Student: A histidine on a helix of our target, a YCII-related domain-containing protein from Peribacillus cavernae, meets the CDR2 loop of a nanobody.

The target is: MFKAGFYENRVIIHPKNVAAYHCELSVGAFQNKKGVVISLRYVVLLNKTSKETPEDITVAHGHYLKDMHEGKKVVYSGPLEKIGGMVVYDANSKEEARKLVELDPFVSGNYREYEIYEWKQTIGL

The starting nanobody is: QVQLQESGGGLVQAGGSLRLSCAASGRPFRLMTMGWYRQAPGKERELVATIFSDGVKGYADSVRGRFTIARDNAKNTVYLQMNSLNPEDTAVYYCNAHEINPKSKEFDLYWGQGTQVTVSS

Modelled complex:
């Protein structure tokens, strides 16, 4: 099982000392919409195992991702070369993210193992 | 607020059948994804079967071909028909449901209390 080398990368955007962009200024604290814009997200790696995924589980996984994306809980998802897949959750806590991940048929059916990392996105909001 | 109530569990001999029911109250569940999970003593909870609002289904390998999930939206009920039971199917069976609330856009997740299924050899 490979662990992706994906690290939380925070870029604090300076300077907001020029008037019109205070919402992108770096401050000592991170905020949505009103100052420095950050989005607290959870990067989940869905690591392949030796267990092949059946067709019905693969289809169910797709429905799960569609539901979570429509509900604003999954922001991005896609395959990772050789590893398996990556899903980025917008959740209020790691505990919430874990509960959502464990609803994924790939996870709850024990076809994939997962790793979960807090990611404080500073660019690309 | 949605509440889920499982029924139909019990003791059955190996090779037998049981039908579990999970009734939802509080809101029509036609847009919800429903599922059955189980937990045997000392094991983690695992997926048994799931059914989406459009009727797409998924099954764990260990139950494929023996168990059937179905939903009746008019009765707000999901069923698990369990055939050819064996002692390894012994567990507490949990119904769950989730939805994206169309107004608040919040994710709502509900679990039942569980119903015991015991398969004797």
């Amino acid at each position: 099982m490979f662990k992706a080398g994906f690290y939380e990368n925070r870029v604090i955007i300076h300077p907001k000392n020029v008037a019109a962009y205070h919402c992108e200024l770096s401050v000592g604290a991170f905020q949505n919409k009103k100052g420095v814009v950050i989005s607290l997200r959870y990067v989940v790696l869905l690591n392949k195992t030796s267990k092949e995924t059946p067709e019905d589980i693969t289809v169910a996984h797709g429905h799960y991702l569609k539901d979570m994306h429509e509900g604003k809980k999954v922001v991005y998802s896609g395959p990772l070369e050789k590893i398996g897949g990556m899903v980025v959750y917008d959740a209020n806590s790691k505990e919430e993210a874990r509960k959502l991940v464990e609803l994924d048929p790939f996870v709850s059916g024990n076809y994939r193992e997962y790793e979960i990392y807090e990611w404080k996105q500073t660019i690309g909001l | 607020q949605v509440q889920l109530q499982e029924s139909g569990g019990g003791l059955v001999q190996a090779g037998g059948s049981l039908r579990l029911s999970c009734a939802a109250s509080g809101r029509p569940f036609r847009l919800m994804t429903m599922g059955w999970y189980r937990q045997a003593p000392g094991k983690e909870r695992e997926l048994v079967a799931t059914i989406f609002s459009d009727g797409v289904k998924g099954y764990a390998d260990s139950v494929r071909g023996r168990f059937t999930i179905a939903r009746d939206n008019a009765k707000n009920t999901v069923y698990l028909q369990m055939n050819s039971l064996n002692p390894e199917d012994t567990a507490v069976y949990y119904c769950n449901a989730h939805e994206i609330n169309p107004k608040s856009k919040e994710f709502d997740l509900y679990w039942g209390q569980g119903t015991q299924v015991t398969v004797s050899s």

How do they fit together?

Tutor: Numbering each chain sequentially, that histidine is target H63, contacted by binder F52, D54 and V56. CDR3 lies against target M68, G71, L100 and L103, while the framework reaches target D56, S108 and Y111. All structures and outcomes here are predictions, with no experiment behind them.

Student: The first trial combines T33R, V56N and H98V. Is binding enhanced?

Tutor: No, predicted binding is greatly diminished. Binder T33 originally hydrogen-bonds to target D67, V56 rests on target H63, and H98 on target M68 and L103. The variant cannot be placed reliably, so no single replacement can be blamed. The start remains the baseline.

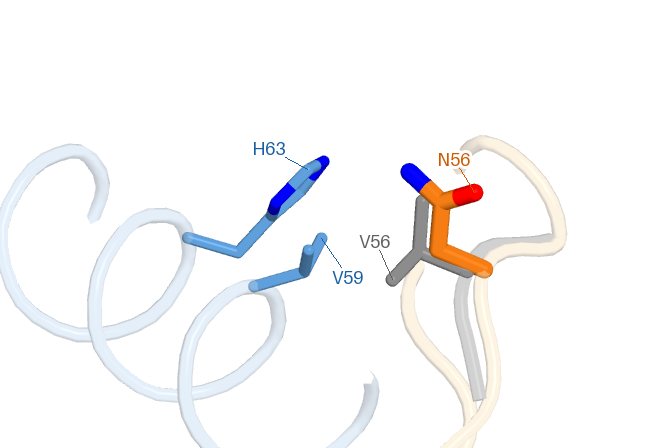
V56N is overlaid on the earlier pose near target V59 and H63, with the old side chain gray, the new orange and target residues blue. These views use one predicted model apiece and draw its polar contacts as dashes; the description keeps to bonds found in a majority of the models.

Student: Would G58A count as affinity-maturing?

Tutor: Yes, it matures predicted affinity. This CDR2 glycine only grazes target D56 and I57, whereas alanine packs against both, probably filling a small gap with its methyl. Binder H98 also gains a hydrogen bond to target D67. G58A joins the baseline.

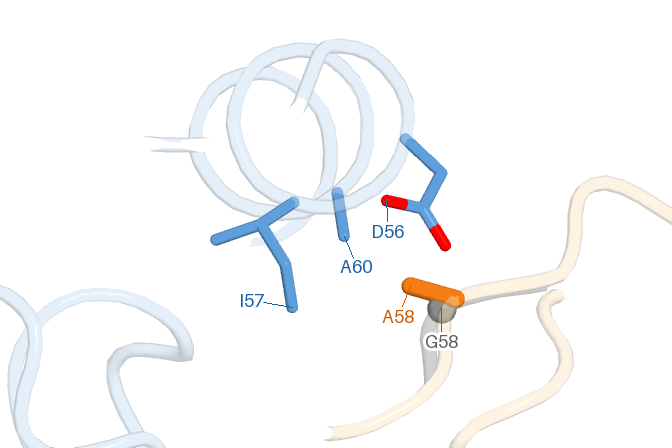
G58A is shown with target D56, I57 and A60.

Student: Would you expect N101D to help engage the target?

Tutor: No, modelled engagement seems unaffected, so the baseline stays. Neither residue makes a lasting contact from this CDR3 position. Elsewhere, packing rearranges and binder T33 and H98 lose their hydrogen bonds to target D67, suggesting those bonds are dispensable.

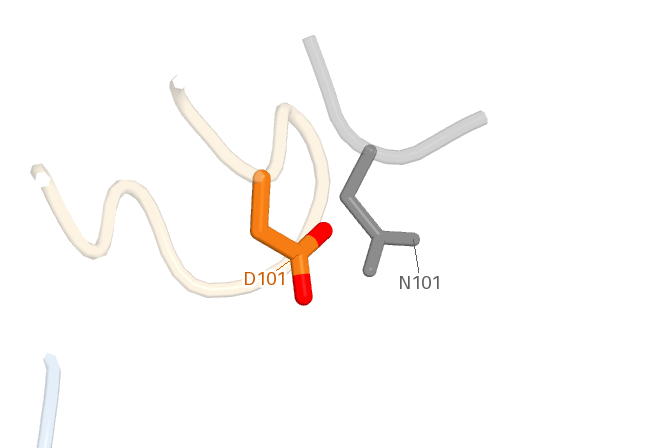
N101D is shown with no target residue near enough to draw.

Student: Do V56A, I100V and F107K together enhance binding?

Tutor: No, predicted binding falls sharply. Binder F107 lies against target M68, K73, L100 and L103, and lysine keeps none of that. A56 nearly loses target H63, and position 100 trades target G71 for D67. Putting a charge on a largely hydrophobic patch is a plausible cost, but the replacements are not separated.

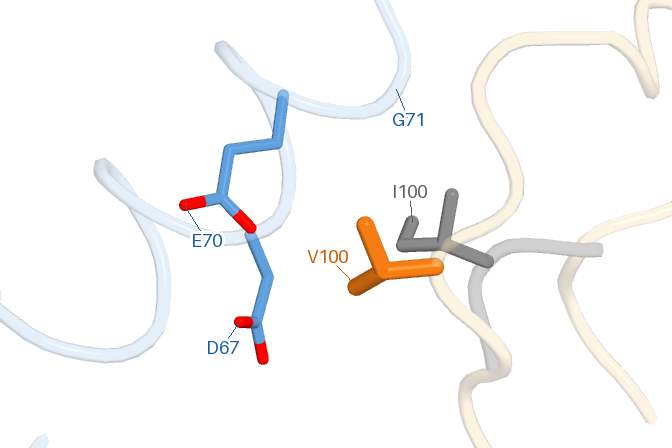
I100V is shown with target D67, E70 and G71.

Student: Does I100Q mature affinity?

Tutor: No, it erodes computed affinity. Glutamine still touches target E70 and G71, but binder H98 loses its bond to target D67, and binder F107 leaves target L103. A branched, nonpolar residue may hold CDR3 in place better.

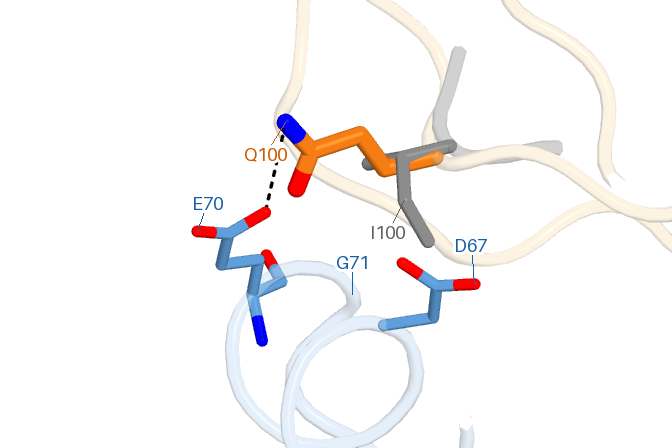
I100Q appears beside target D67, E70 and G71.

Student: Should H98Y help the binder engage?

Tutor: Yes, it is expected to help, and it enters the baseline. Histidine hydrogen-bonds to target D67, while tyrosine packs against target M68 and L103. Binder I100 also reaches target M68 and K73. Covering this hydrophobic patch with a larger ring seems worth more than the polar bond.

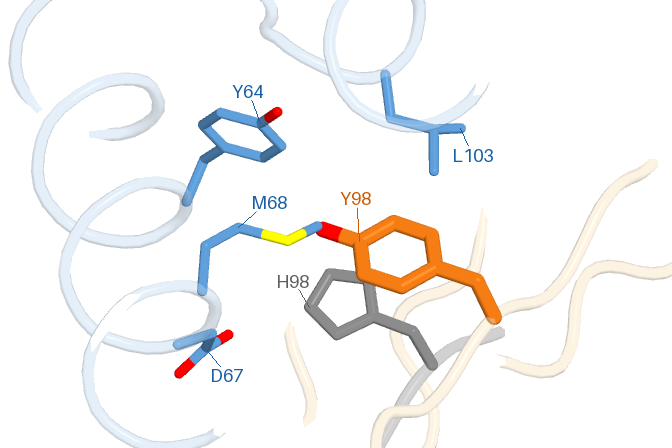
H98Y is shown with target Y64, D67, M68 and L103.

Student: Is binding enhanced by A58V?

Tutor: No, it is predicted to be much diminished. Valine contacts target I57 and A60 instead of D56 and I57. Binder Y59 loses its backbone hydrogen bond to target D56, and binder R64 comes off target P54. A gap that suits one methyl is probably too tight for a branched side chain.

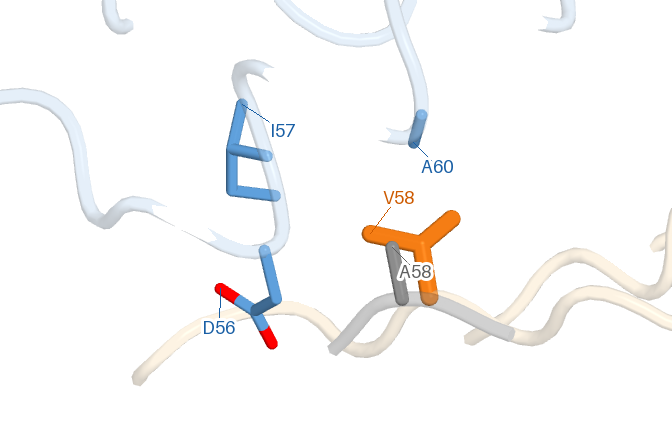
A58V appears beside target D56, I57 and A60.

Student: Would Y98I be an affinity-maturing replacement?

Tutor: No, it severely erodes predicted affinity. Isoleucine gives up target M68 and only brushes L103, while binder Y37 and F52 lose target S108 and Y64, respectively. Hydrophobicity alone seems insufficient without the ring's reach.

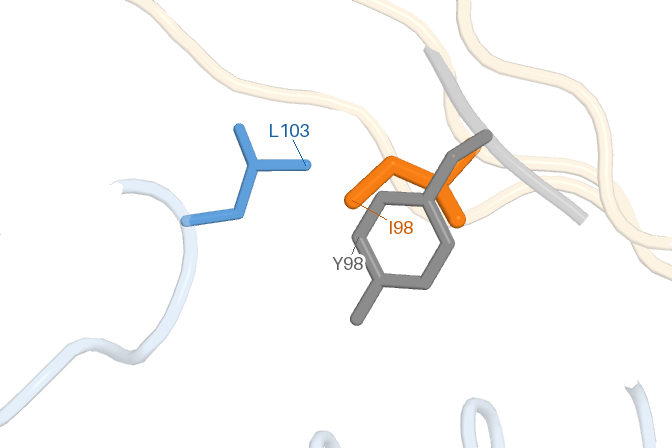
Y98I is shown near target L103, with the old binder overlaid on the new pose.

Student: Would M34L, I100V and F107L together help engagement?

Tutor: Yes, the prediction says they should, and all three join the baseline. Position 34 has no stable target contact before or after. V100 retains target M68, G71 and K73, and L107 retains target L100 and L103 while dropping E96. These contacts do not explain the gain, and no replacement can take individual credit.

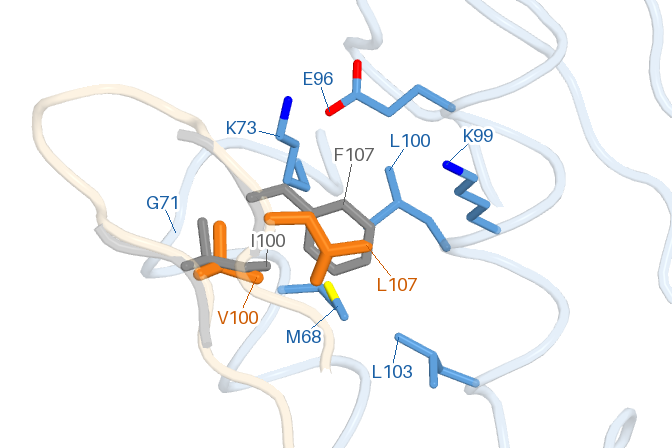
F107L and I100V are shown with target M68, G71, K73, E96, K99, L100 and L103.

Student: Does K105S enhance binding?

Tutor: No, computed binding is essentially unaltered, so lysine stays. Serine gives up the salt bridge to target D90 and packing against K72, but keeps the backbone bond to target K73 and bonds to the backbone of G71. The exchange may roughly balance.

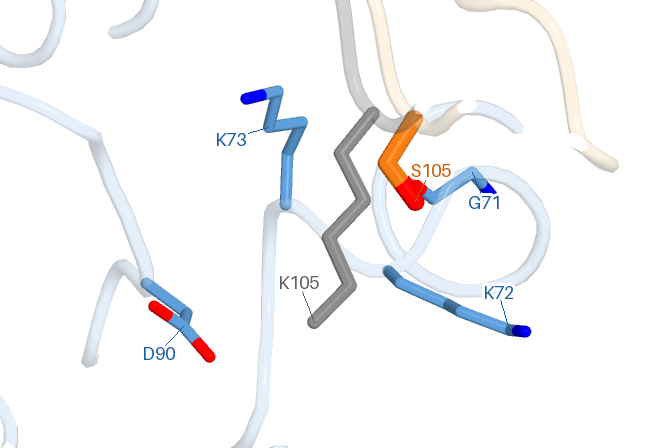
K105S appears beside target G71, K72, K73 and D90.

Student: Is P102R affinity-maturing?

Tutor: No, predicted affinity stays flat, and proline is kept. It skims target E70, G71 and K72, whereas arginine forms a salt bridge with E70. Meanwhile binder K105 loses its bridge to target D90, perhaps cancelling any benefit.

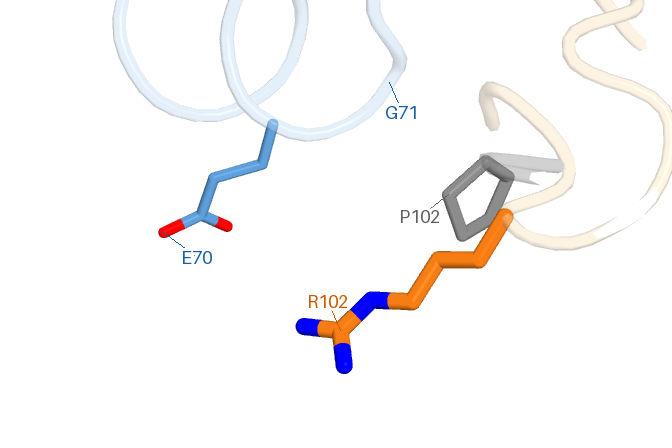
P102R is shown with target E70 and G71.

Student: Would you expect V100F to help?

Tutor: No, it is expected to hinder engagement. Valine sits against target M68, G71 and K73, but phenylalanine meets E70 and G71, and the binder shifts. Binder Y98 loses target L103, and binder K105 its backbone bond to target K73. The ring is probably too bulky here.

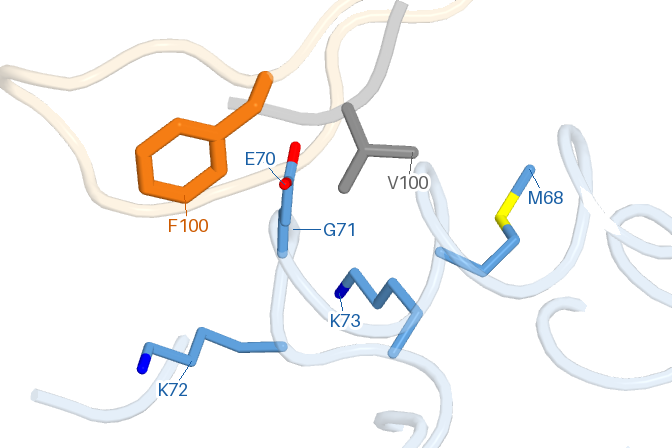
V100F is shown with target M68, E70, G71, K72 and K73.

Student: Is binding enhanced by combining F52W, E106D and L107Y?

Tutor: No, modelled binding is greatly diminished. W52 bonds to target D67 but loses Y64, D106 loses a faint touch on target K73, and Y107 exchanges target L103 for K73 and E96. Binder D54 also loses its bond to target H63. Any of these could contribute.

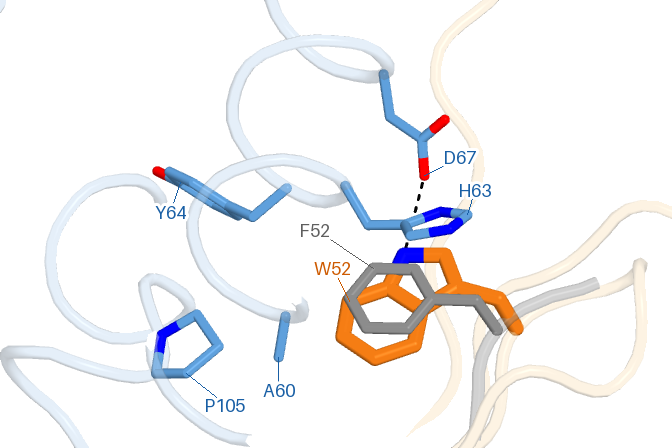
F52W appears beside target A60, H63, Y64, D67 and P105.

Student: Would A58I, Y59N and K105R mature affinity?

Tutor: No, they erode predicted affinity heavily. I58 adds contacts with target A60 and P105, but N59 lacks the backbone bond to target D56. R105 loses the bridge to target D90 and brings its positive charge close to target K72. Crowding at 58 would agree with A58V, though this trial cannot isolate it.

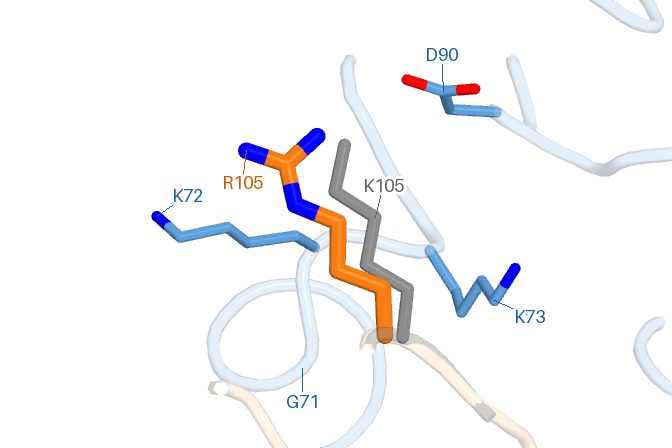
K105R is shown with target G71, K72, K73 and D90.

Student: Should F52W alone help engagement?

Tutor: No, it is predicted to hinder it. Tryptophan keeps phenylalanine's contacts with target A60, H63 and Y64 and adds a hydrogen bond to D67, so the contacts leave the loss unexplained. The larger ring may fit less comfortably.

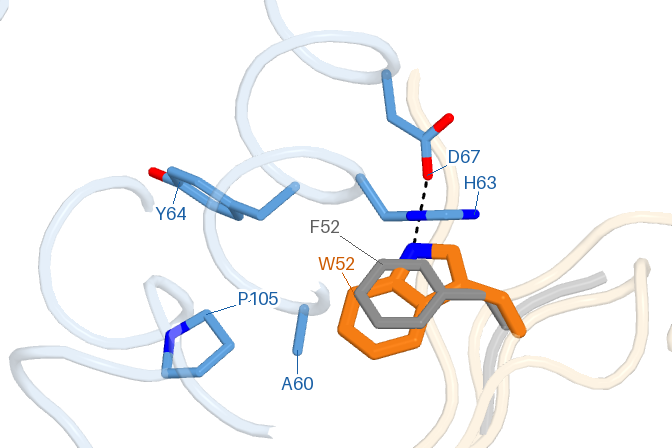
F52W is shown with target A60, H63, Y64, D67 and P105.

Student: Does T33V enhance binding?

Tutor: No, predicted binding is essentially unaltered, and the baseline holds. Both residues only graze target D67 from CDR1, so threonine's hydroxyl appears to contribute little here.

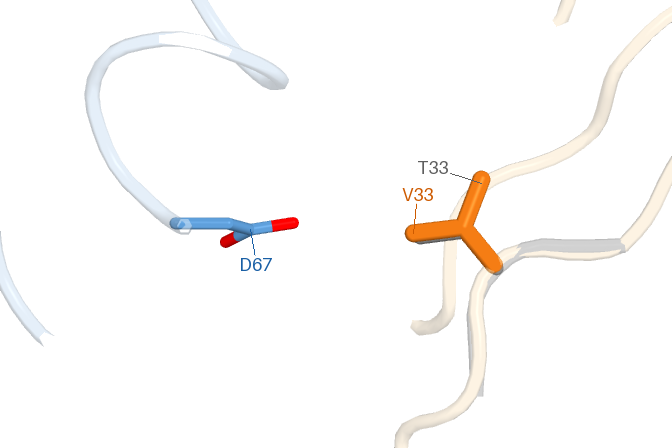
T33V is shown near target D67, with the old binder overlaid on the new pose.

Student: Would N101D mature affinity on the current baseline?

Tutor: No, computed affinity again stays flat, so asparagine remains. Its slight touch on target G71 disappears with aspartate, as does binder K105's bridge to target D90, suggesting that neither matters much.

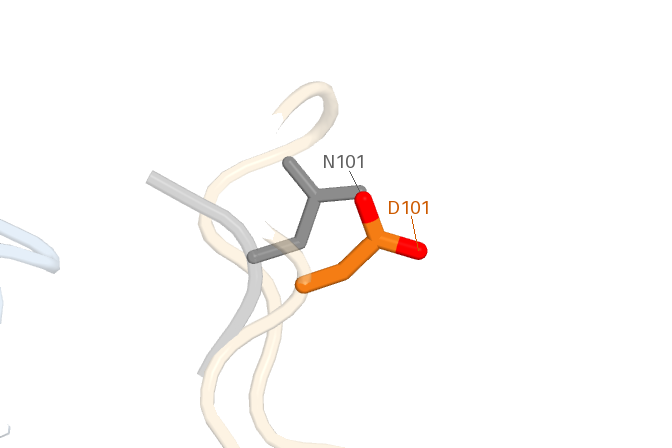
N101D appears with no target residue close enough to draw.

Student: Which design is best overall?

Tutor: The one carrying M34L, G58A, H98Y, I100V and F107L. It is predicted to bind far better than the start, with a confidently modelled interface.

Its sequence is: QVQLQESGGGLVQAGGSLRLSCAASGRPFRLMTLGWYRQAPGKERELVATIFSDGVKAYADSVRGRFTIARDNAKNTVYLQMNSLNPEDTAVYYCNAYEVNPKSKELDLYWGQGTQVTVSS

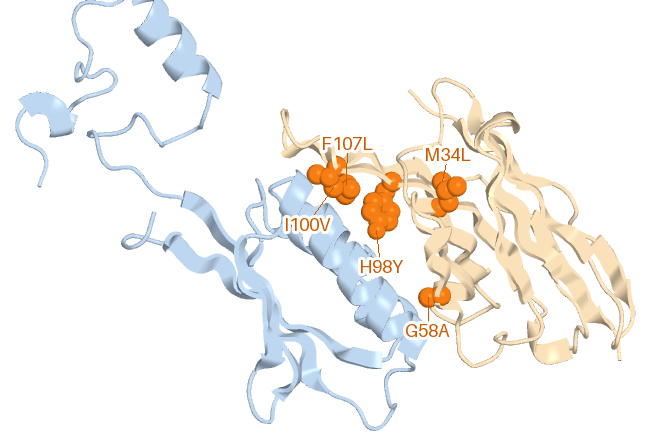
The final complex shows the target in pale blue, the binder in pale orange and side chains that differ from the start as orange spheres.

Student: What does this target want from a binder?

Tutor: The predictions favor closely sized, mostly nonpolar side chains. In CDR2, that means alanine at 58 against target D56 and I57, and phenylalanine at 52 against target A60, H63 and Y64. In CDR3, it means tyrosine at 98 over target M68 and L103, a compact branched residue at 100, and a hydrophobic one such as leucine at 107 on target L100 and L103.

Around these, the modelled interface retains hydrogen bonds from binder L47, D54, Y59 and D61 to target S108, H63, D56 and Y111, respectively, plus binder R64's salt bridge to target D56, though none is tested alone.

The predictions disfavor extra bulk at 52, 58 and 100, glutamine at 100, isoleucine at 98 and, less certainly, lysine or tyrosine at 107. Added polar bonds to target D67 or E70 bring no dependable predicted gain, so preserving the packing comes first.